# Shaping a minibinder against a DH domain-containing protein

The starting design is an 87-residue minibinder that rests mainly its first and fourth helices against a DH domain-containing protein from Rhabditida. All structures and changes in binding described here are computed, not measured.

Target sequence: MISQYYCFFQEDYAANLIEESGKNCTETHLTEGEFGTDDLHYLIDFDMAFLGDQPAAYQKHIENIRKEYAHLDDAEYNSQRLKILELFLQIPNIFATKELRERYEEQARKNILNEIDQLSSYKTT

Starting design: PSDAELRQRKIEIIARIAKRMMINFIERASPEDEPVVEFLRRLLNLSSNELYARLERIAREKGLEPIPSHAIGMLIVEAIEEFLESQ

This is the structural model for those sequences.
Amino acid sequence: MISQYYCFFQEDYAANLIEESGKNCTETHLTEGEFGTDDLHYLIDFDMAFLGDQPAAYQKHIENIRKEYAHLDDAEYNSQRLKILELFLQIPNIFATKELRERYEEQARKNILNEIDQLSSYKTT
Amino acid sequence: PSDAELRQRKIEIIARIAKRMMINFIERASPEDEPVVEFLRRLLNLSSNELYARLERIAREKGLEPIPSHAIGMLIVEAIEEFLESQ
């Protein structure tokens, strides 16, 4: 049941996050060498931390993501997934905070490049 | 930082955000919301670990483990509705 409290807490959440930037992307993601220290920066980084997992764990993550989008055929899924992954490679920093960037940035970029290679091998042109 | 240290940081961040949301509601609440306000004040007195554990239990019941950042508000609403159903 949608309660009278749902609208309040959902609107408050949206007002405190940078969803209007549309990419979970703050100024610190766009400026090489800059770090974020706010709760928002850590929250975004925690949601993205799986990108920096070891390759075997990353492979399991992408298999689970595929299952979440089982309603899309492979061409539709691969197109959407490639678009998202290429956006991550275009920004200077995937992670906003110093702690998570130092821990995960390098491995995340490797995982993304490897997944792009996998997805590109299935392309039909 | 170790995995345990990152987990503790996550617990503290999520609890802090949840408490900020509850404070915002309390500041805008109507007099008829007083039972909910009293309940939320009790949640505000919990430690970060205690609050996170409560939200994590509700999230587990809803199939939302680990807690996604966008679900914090919904978990607060579910806690409020559990409280109201118990009245």
């Amino acid at each position: 049941m949608i309660s009278q409290y749902y609208c309040f807490f959902q609107e408050d959440y949206a007002a405190n996050l940078i969803e209007e930037s549309g990419k979970n992307c703050t100024e610190t993601h766009l400026t090489e060498g800059e770090f974020g220290t706010d709760d928002l920066h850590y929250l975004i980084d925690f949601d993205m931390a799986f990108l920096g997992d070891q390759p075997a764990a990353y492979q399991k993550h992408i298999e689970n993501i595929r299952k979440e989008y089982a309603h899309l055929d492979d061409a539709e899924y691969n197109s959407q997934r490639l678009k998202i992954l290429e956006l991550f490679l275009q920004i200077p920093n995937i992670f906003a905070t110093k702690e998570l960037r130092e821990r995960y940035e390098e491995q995340a970029r490797k995982n993304i490049l490897n997944e792009i290679d996998q997805l590109s091998s299935y392309k039909t042109t | 930082p170790s995995d345990a240290e990152l987990r503790q940081r996550k617990i503290e961040i999520i609890a802090r955000i949840a408490k900020r949301m509850m404070i915002n509601f309390i500041e805008r609440a109507s007099p008829e919301d007083e039972p909910v306000v009293e309940f939320l004040r009790r949640l505000l007195n919990l430690s970060s670990n205690e609050l996170y554990a409560r939200l994590e239990r509700i999230a587990r019941e809803k199939g939302l483990e680990p807690i996604p950042s966008h679900a914090i508000g919904m978990l607060i609403v579910e806690a409020i509705e559990e409280f109201l159903e118990s009245q």

Helix 1 runs from target R103, past target Y42 and L43, to target Y5 and F9, where helix 4 also lies. Each mutant is built on and compared with the baseline, the best design so far. Residues are the binder's unless marked as the target's.

## 1. I13V and N24R

Problem: In helix 1, I13 lies against target D39 and Y42, and N24 hydrogen-bonds to target D12. Is the I13V, N24R mutant a stronger binder?

Solution: Yes, it is predicted to be far stronger and becomes the baseline. V13 keeps the same neighbours, while R24 forms a salt bridge with target D12. That charge pairing plausibly helps, though neither substitution is tested alone.

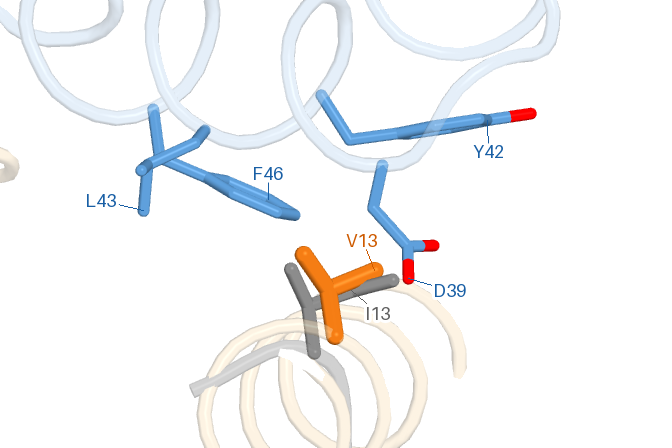
I13V beside target D39 and Y42, with the old side chain gray, the new one orange and target residues blue. Here and below, any dashes link polar atoms that lie close in one sampled model; a bond that most other predictions lack is treated as absent in the text.

## 2. R28Y and S69V

Problem: R28 in helix 1 grazes target F8. S69 in helix 4 touches target L43 and hydrogen-bonds to target D47. Does the R28Y, S69V mutant lose or gain affinity?

Solution: It loses a great deal of predicted affinity. No reliable pose emerges, so contacts cannot explain the loss.

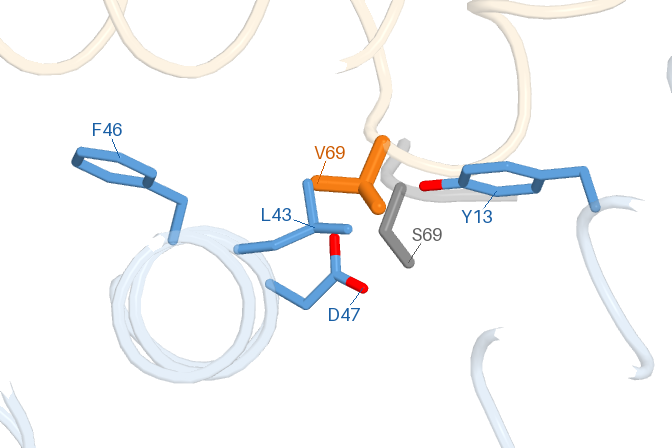
S69V among target Y13, L43, F46 and D47.

## 3. V13I and F25W

Problem: In helix 1, V13 meets target D39 and Y42, and F25 nestles among target Y5, F8 and F9. Would swapping in V13I and F25W be an upgrade?

Solution: No, a large predicted downgrade. I13 keeps both contacts, but W25 finds no lasting partner. Tryptophan may be too bulky for this aromatic cluster, though its effect is not isolated.

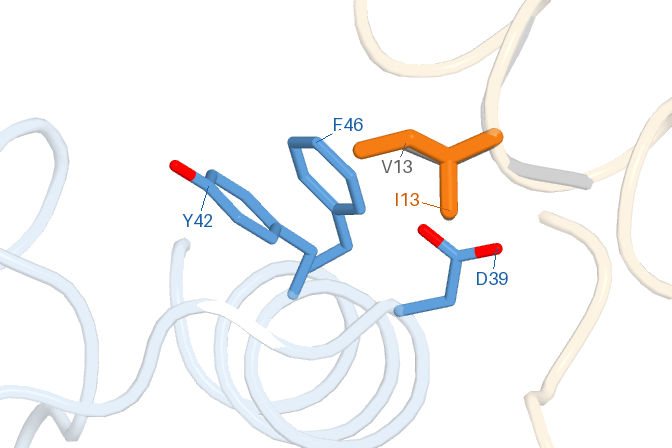
V13I near target D39, Y42 and F46, with the old binder laid onto the new pose.

## 4. S69L

Problem: S69 sits against target L43 and hydrogen-bonds to target D47. Is the S69L mutant a stronger binder than the baseline?

Solution: No, it is modelled as far weaker. Leucine touches target Y13, L17 and L43 and makes backbone hydrogen bonds, but the side-chain bond disappears and H70 loses target Y13. The added bulk probably crowds the site.

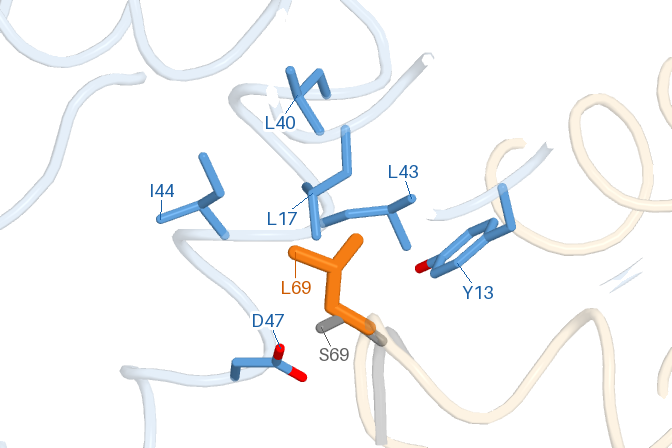
S69L amid target Y13, L17, L43 and D47.

## 5. M21Q

Problem: M21 in helix 1 rests on target F9 and Y13. Does M21Q strengthen, weaken or preserve binding?

Solution: It weakens binding, by this prediction. Q21 retains only target F9, and new backbone hydrogen bonds from S69 and H70 to target Y13 do not compensate. A polar amide likely suits these rings less than methionine does.

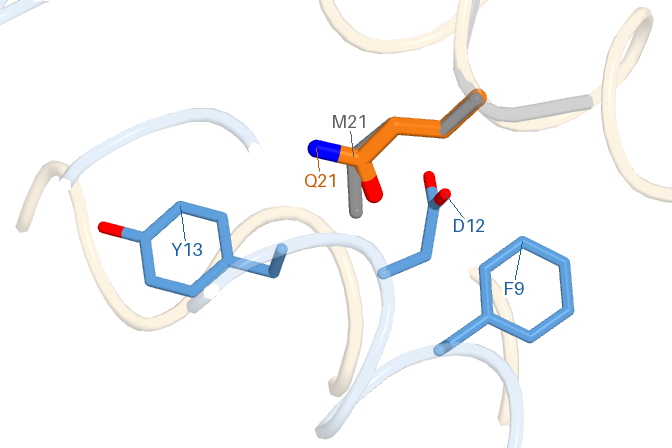
M21Q beside target F9, D12 and Y13.

## 6. K10E and H70P

Problem: K10 in helix 1 leans on target F46, and H70 in helix 4 on target Y13. Should we expect K10E with H70P to boost binding?

Solution: No, expect a steep decline. E10 still reaches target F46, but P70 leaves target Y13 and only brushes target D47. Proline may disturb the helix, or glutamate may suit this acidic surface poorly.

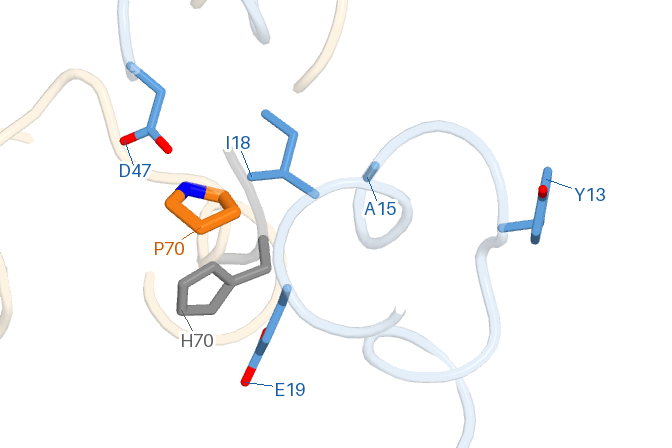
H70P near target Y13 and D47.

## 7. I76W

Problem: I76 in helix 4 contacts target F9. Is the I76W mutant a stronger binder?

Solution: No, it is predicted to be weaker. W76 makes no consistent contact, H70 loses target Y13, and M74 loses target Y6. The large ring may unsettle how helix 4 sits.

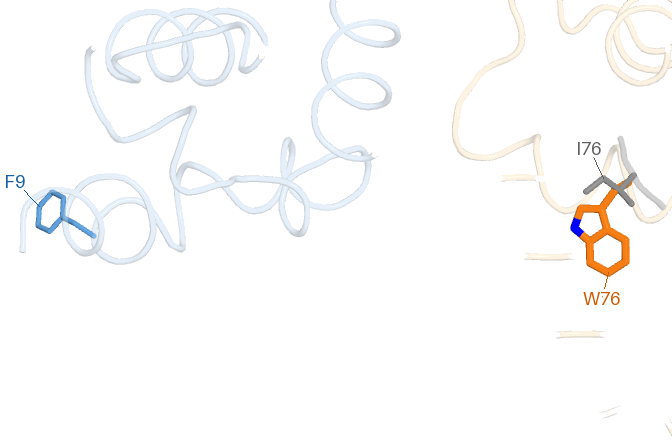
I76W beside target F9.

## 8. D3T and R16F

Problem: In helix 1, D3 forms a salt bridge with target R103, and R16 with target D39. Does the D3T, R16F mutant lose or gain affinity?

Solution: Predicted affinity falls sharply, and the binder cannot be placed reliably. Both replacements are uncharged, so losing either bridge, or both, could be responsible.

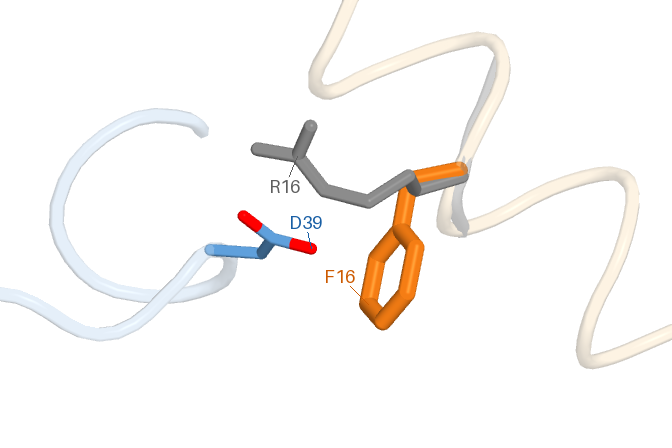
R16F near target D39, with the mutant laid onto the earlier design's pose.

## 9. I17V and S69G

Problem: I17 in helix 1 touches target D39 and L43, while S69 engages target L43 and D47. Suppose we swap in I17V and S69G: is that an upgrade?

Solution: No, the prediction is more of a wash, and the baseline stays. V17 keeps both neighbours, and G69 keeps just the backbone hydrogen bond to target D47. Serine's hydroxyl appears dispensable, at least in this pairing.

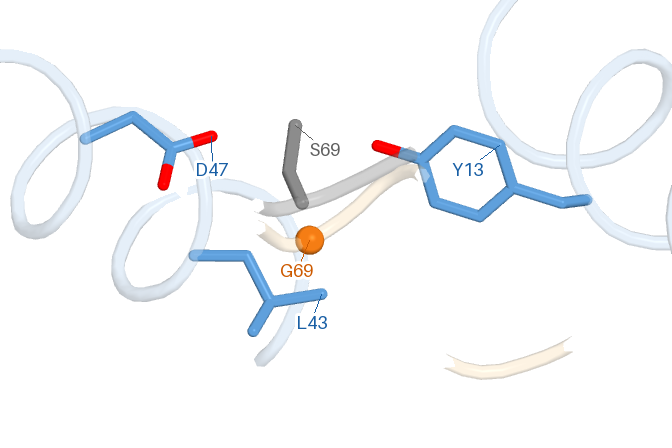
S69G beside target Y13, L43 and D47.

## 10. S69Y

Problem: S69Y puts an aromatic ring where serine meets target L43 and D47. Is this mutant stronger than the baseline?

Solution: No, its computed binding is far weaker, with no dependable pose. Since mutants with valine, leucine or tyrosine here fare badly and the one with glycine holds up, space is probably tight.

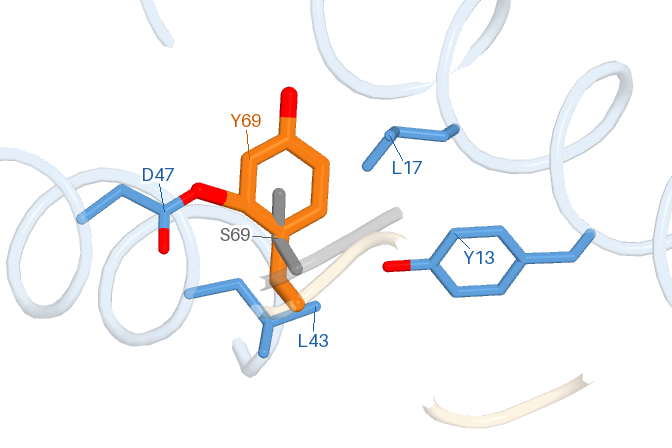
S69Y among target Y13, L17, L43 and D47.

## 11. S2R

Problem: S2, in the opening loop, skims target R103. Does S2R strengthen, weaken or preserve binding?

Solution: It preserves predicted binding and is not carried forward. R2 only grazes target E102, and P1 loses its contacts with target E99 and R103. This tip seems to contribute little.

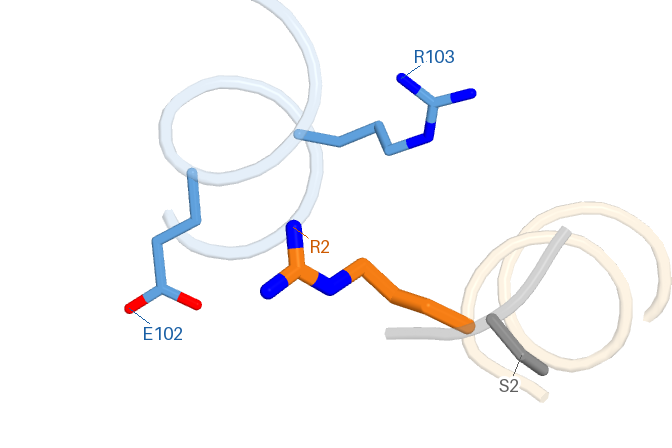
S2R near target E102 and R103.

## 12. R16H and F25L

Problem: R16 pairs with target D39, and F25 sits among target Y5, F8 and F9. Should we expect R16H with F25L to boost binding?

Solution: No, expect a large decline. No trustworthy pose is found. Histidine is shorter than arginine and mostly neutral, while leucine lacks an aromatic ring, so either could be at fault.

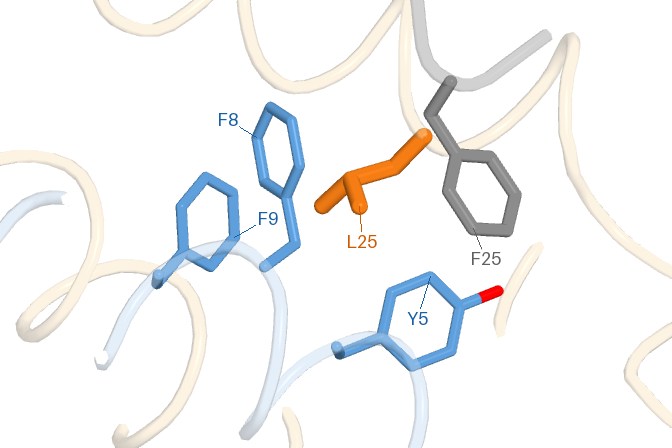
F25L among target Y5, F8 and F9.

## 13. R9L

Problem: R9 in helix 1 lies along target Y42 and F46, hydrogen-bonds to that tyrosine and forms a salt bridge with target E99. Is the R9L mutant a stronger binder?

Solution: Yes, it is predicted to be stronger and becomes the baseline. Leucine gives up both polar bonds yet touches all three residues. Hydrophobic fit against the rings seems to matter more here.

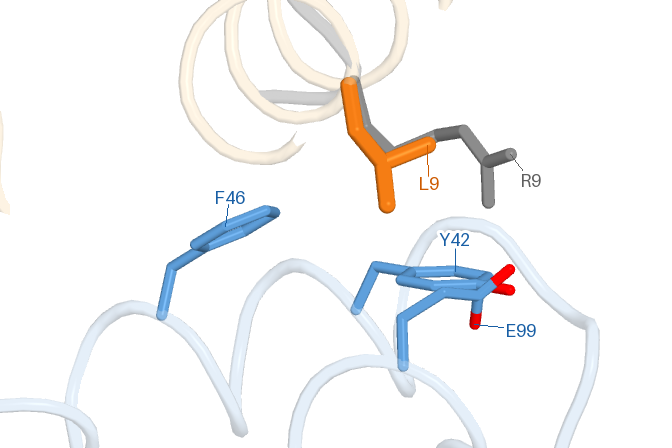
R9L beside target Y42, F46 and E99.

## 14. L9S

Problem: L9 now contacts target Y42, F46 and E99. Does the L9S mutant lose or gain affinity?

Solution: It loses predicted affinity. Serine scarcely reaches target F46, and is probably too short and polar to cover the rings.

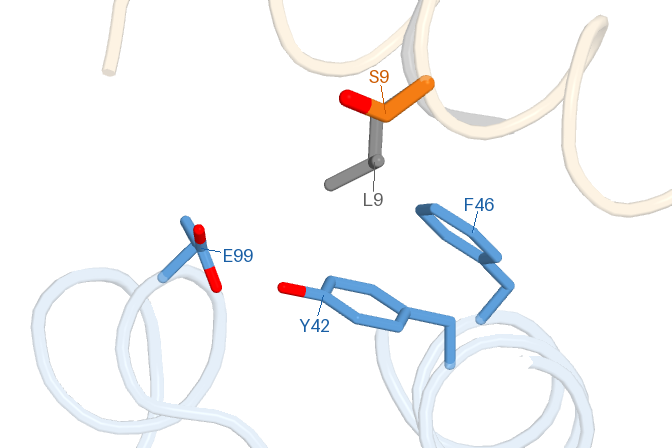
L9S beside target Y42, F46 and E99.

## 15. K10R and E81A

Problem: K10 leans on target F46, and E81 in helix 4 hydrogen-bonds to target S3. Would swapping in K10R and E81A be an upgrade?

Solution: Yes, a predicted upgrade, and both join the baseline. R10 keeps target F46, A81 and V77 now touch target I2, and D33 hydrogen-bonds to target Y5. Alanine may let this end settle closer, but the two substitutions' effects cannot be separated.

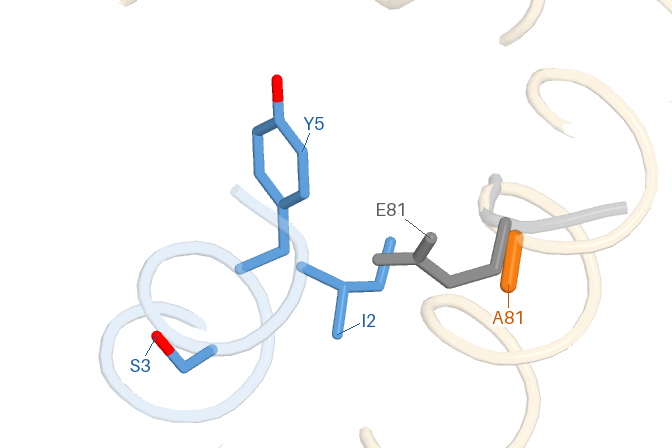
E81A near target I2, S3 and Y5.

## 16. V13D and I14Y

Problem: V13 rests on target D39 and Y42, while neighbouring I14 just reaches target L43. Is the V13D, I14Y mutant stronger than the baseline?

Solution: No, it is predicted to be far weaker. D13 brings negative charge close to target D39. Y14 presses on target L43, which I72 no longer touches, and L9 loses target Y42 and F46. Repulsion, crowding or both may be responsible.

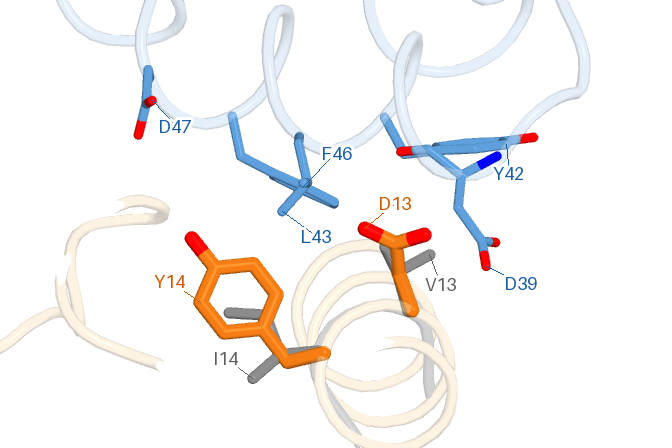
V13D and I14Y near target D39, Y42, L43 and F46.

## What this target wants

The best design is mutant 15, carrying R9L, K10R, I13V, N24R and E81A. It is predicted to bind far better than the start, with a confidently modelled interface.

Final design: PSDAELRQLRIEVIARIAKRMMIRFIERASPEDEPVVEFLRRLLNLSSNELYARLERIAREKGLEPIPSHAIGMLIVEAIAEFLESQ

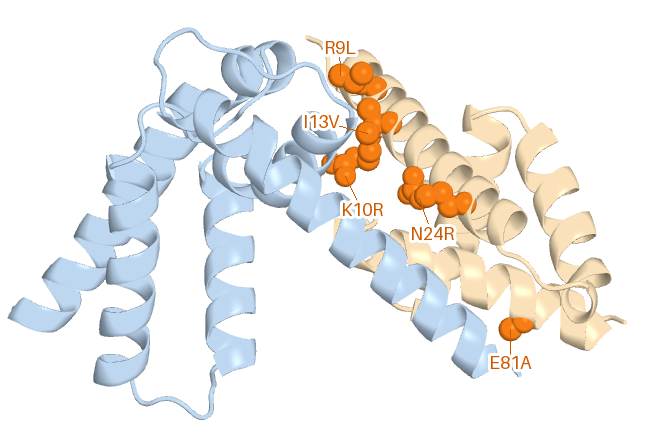
The final complex, with the target pale blue, the binder pale orange and side chains that differ from the start as orange spheres.

The predictions favor well-fitted hydrophobic side chains against the target's aromatic rings: L9 and V13 by target Y42, and M21, F25 and I76 around target F9. They also appear to favor complementary charges, with D3 facing target R103, R16 facing target D39 and R24 facing target D12. Position 69 is best kept small, and the preferred design has arginine at 10, histidine at 70 and alanine at 81. Of these positions, only 9, 21, 69 and 76 are tested singly.

The predictions disfavor bulk at 69 and 76, serine at 9 and glutamine at 21. Paired substitutions also caution against resizing F25, placing proline at 70, or adding negative charge near target D39.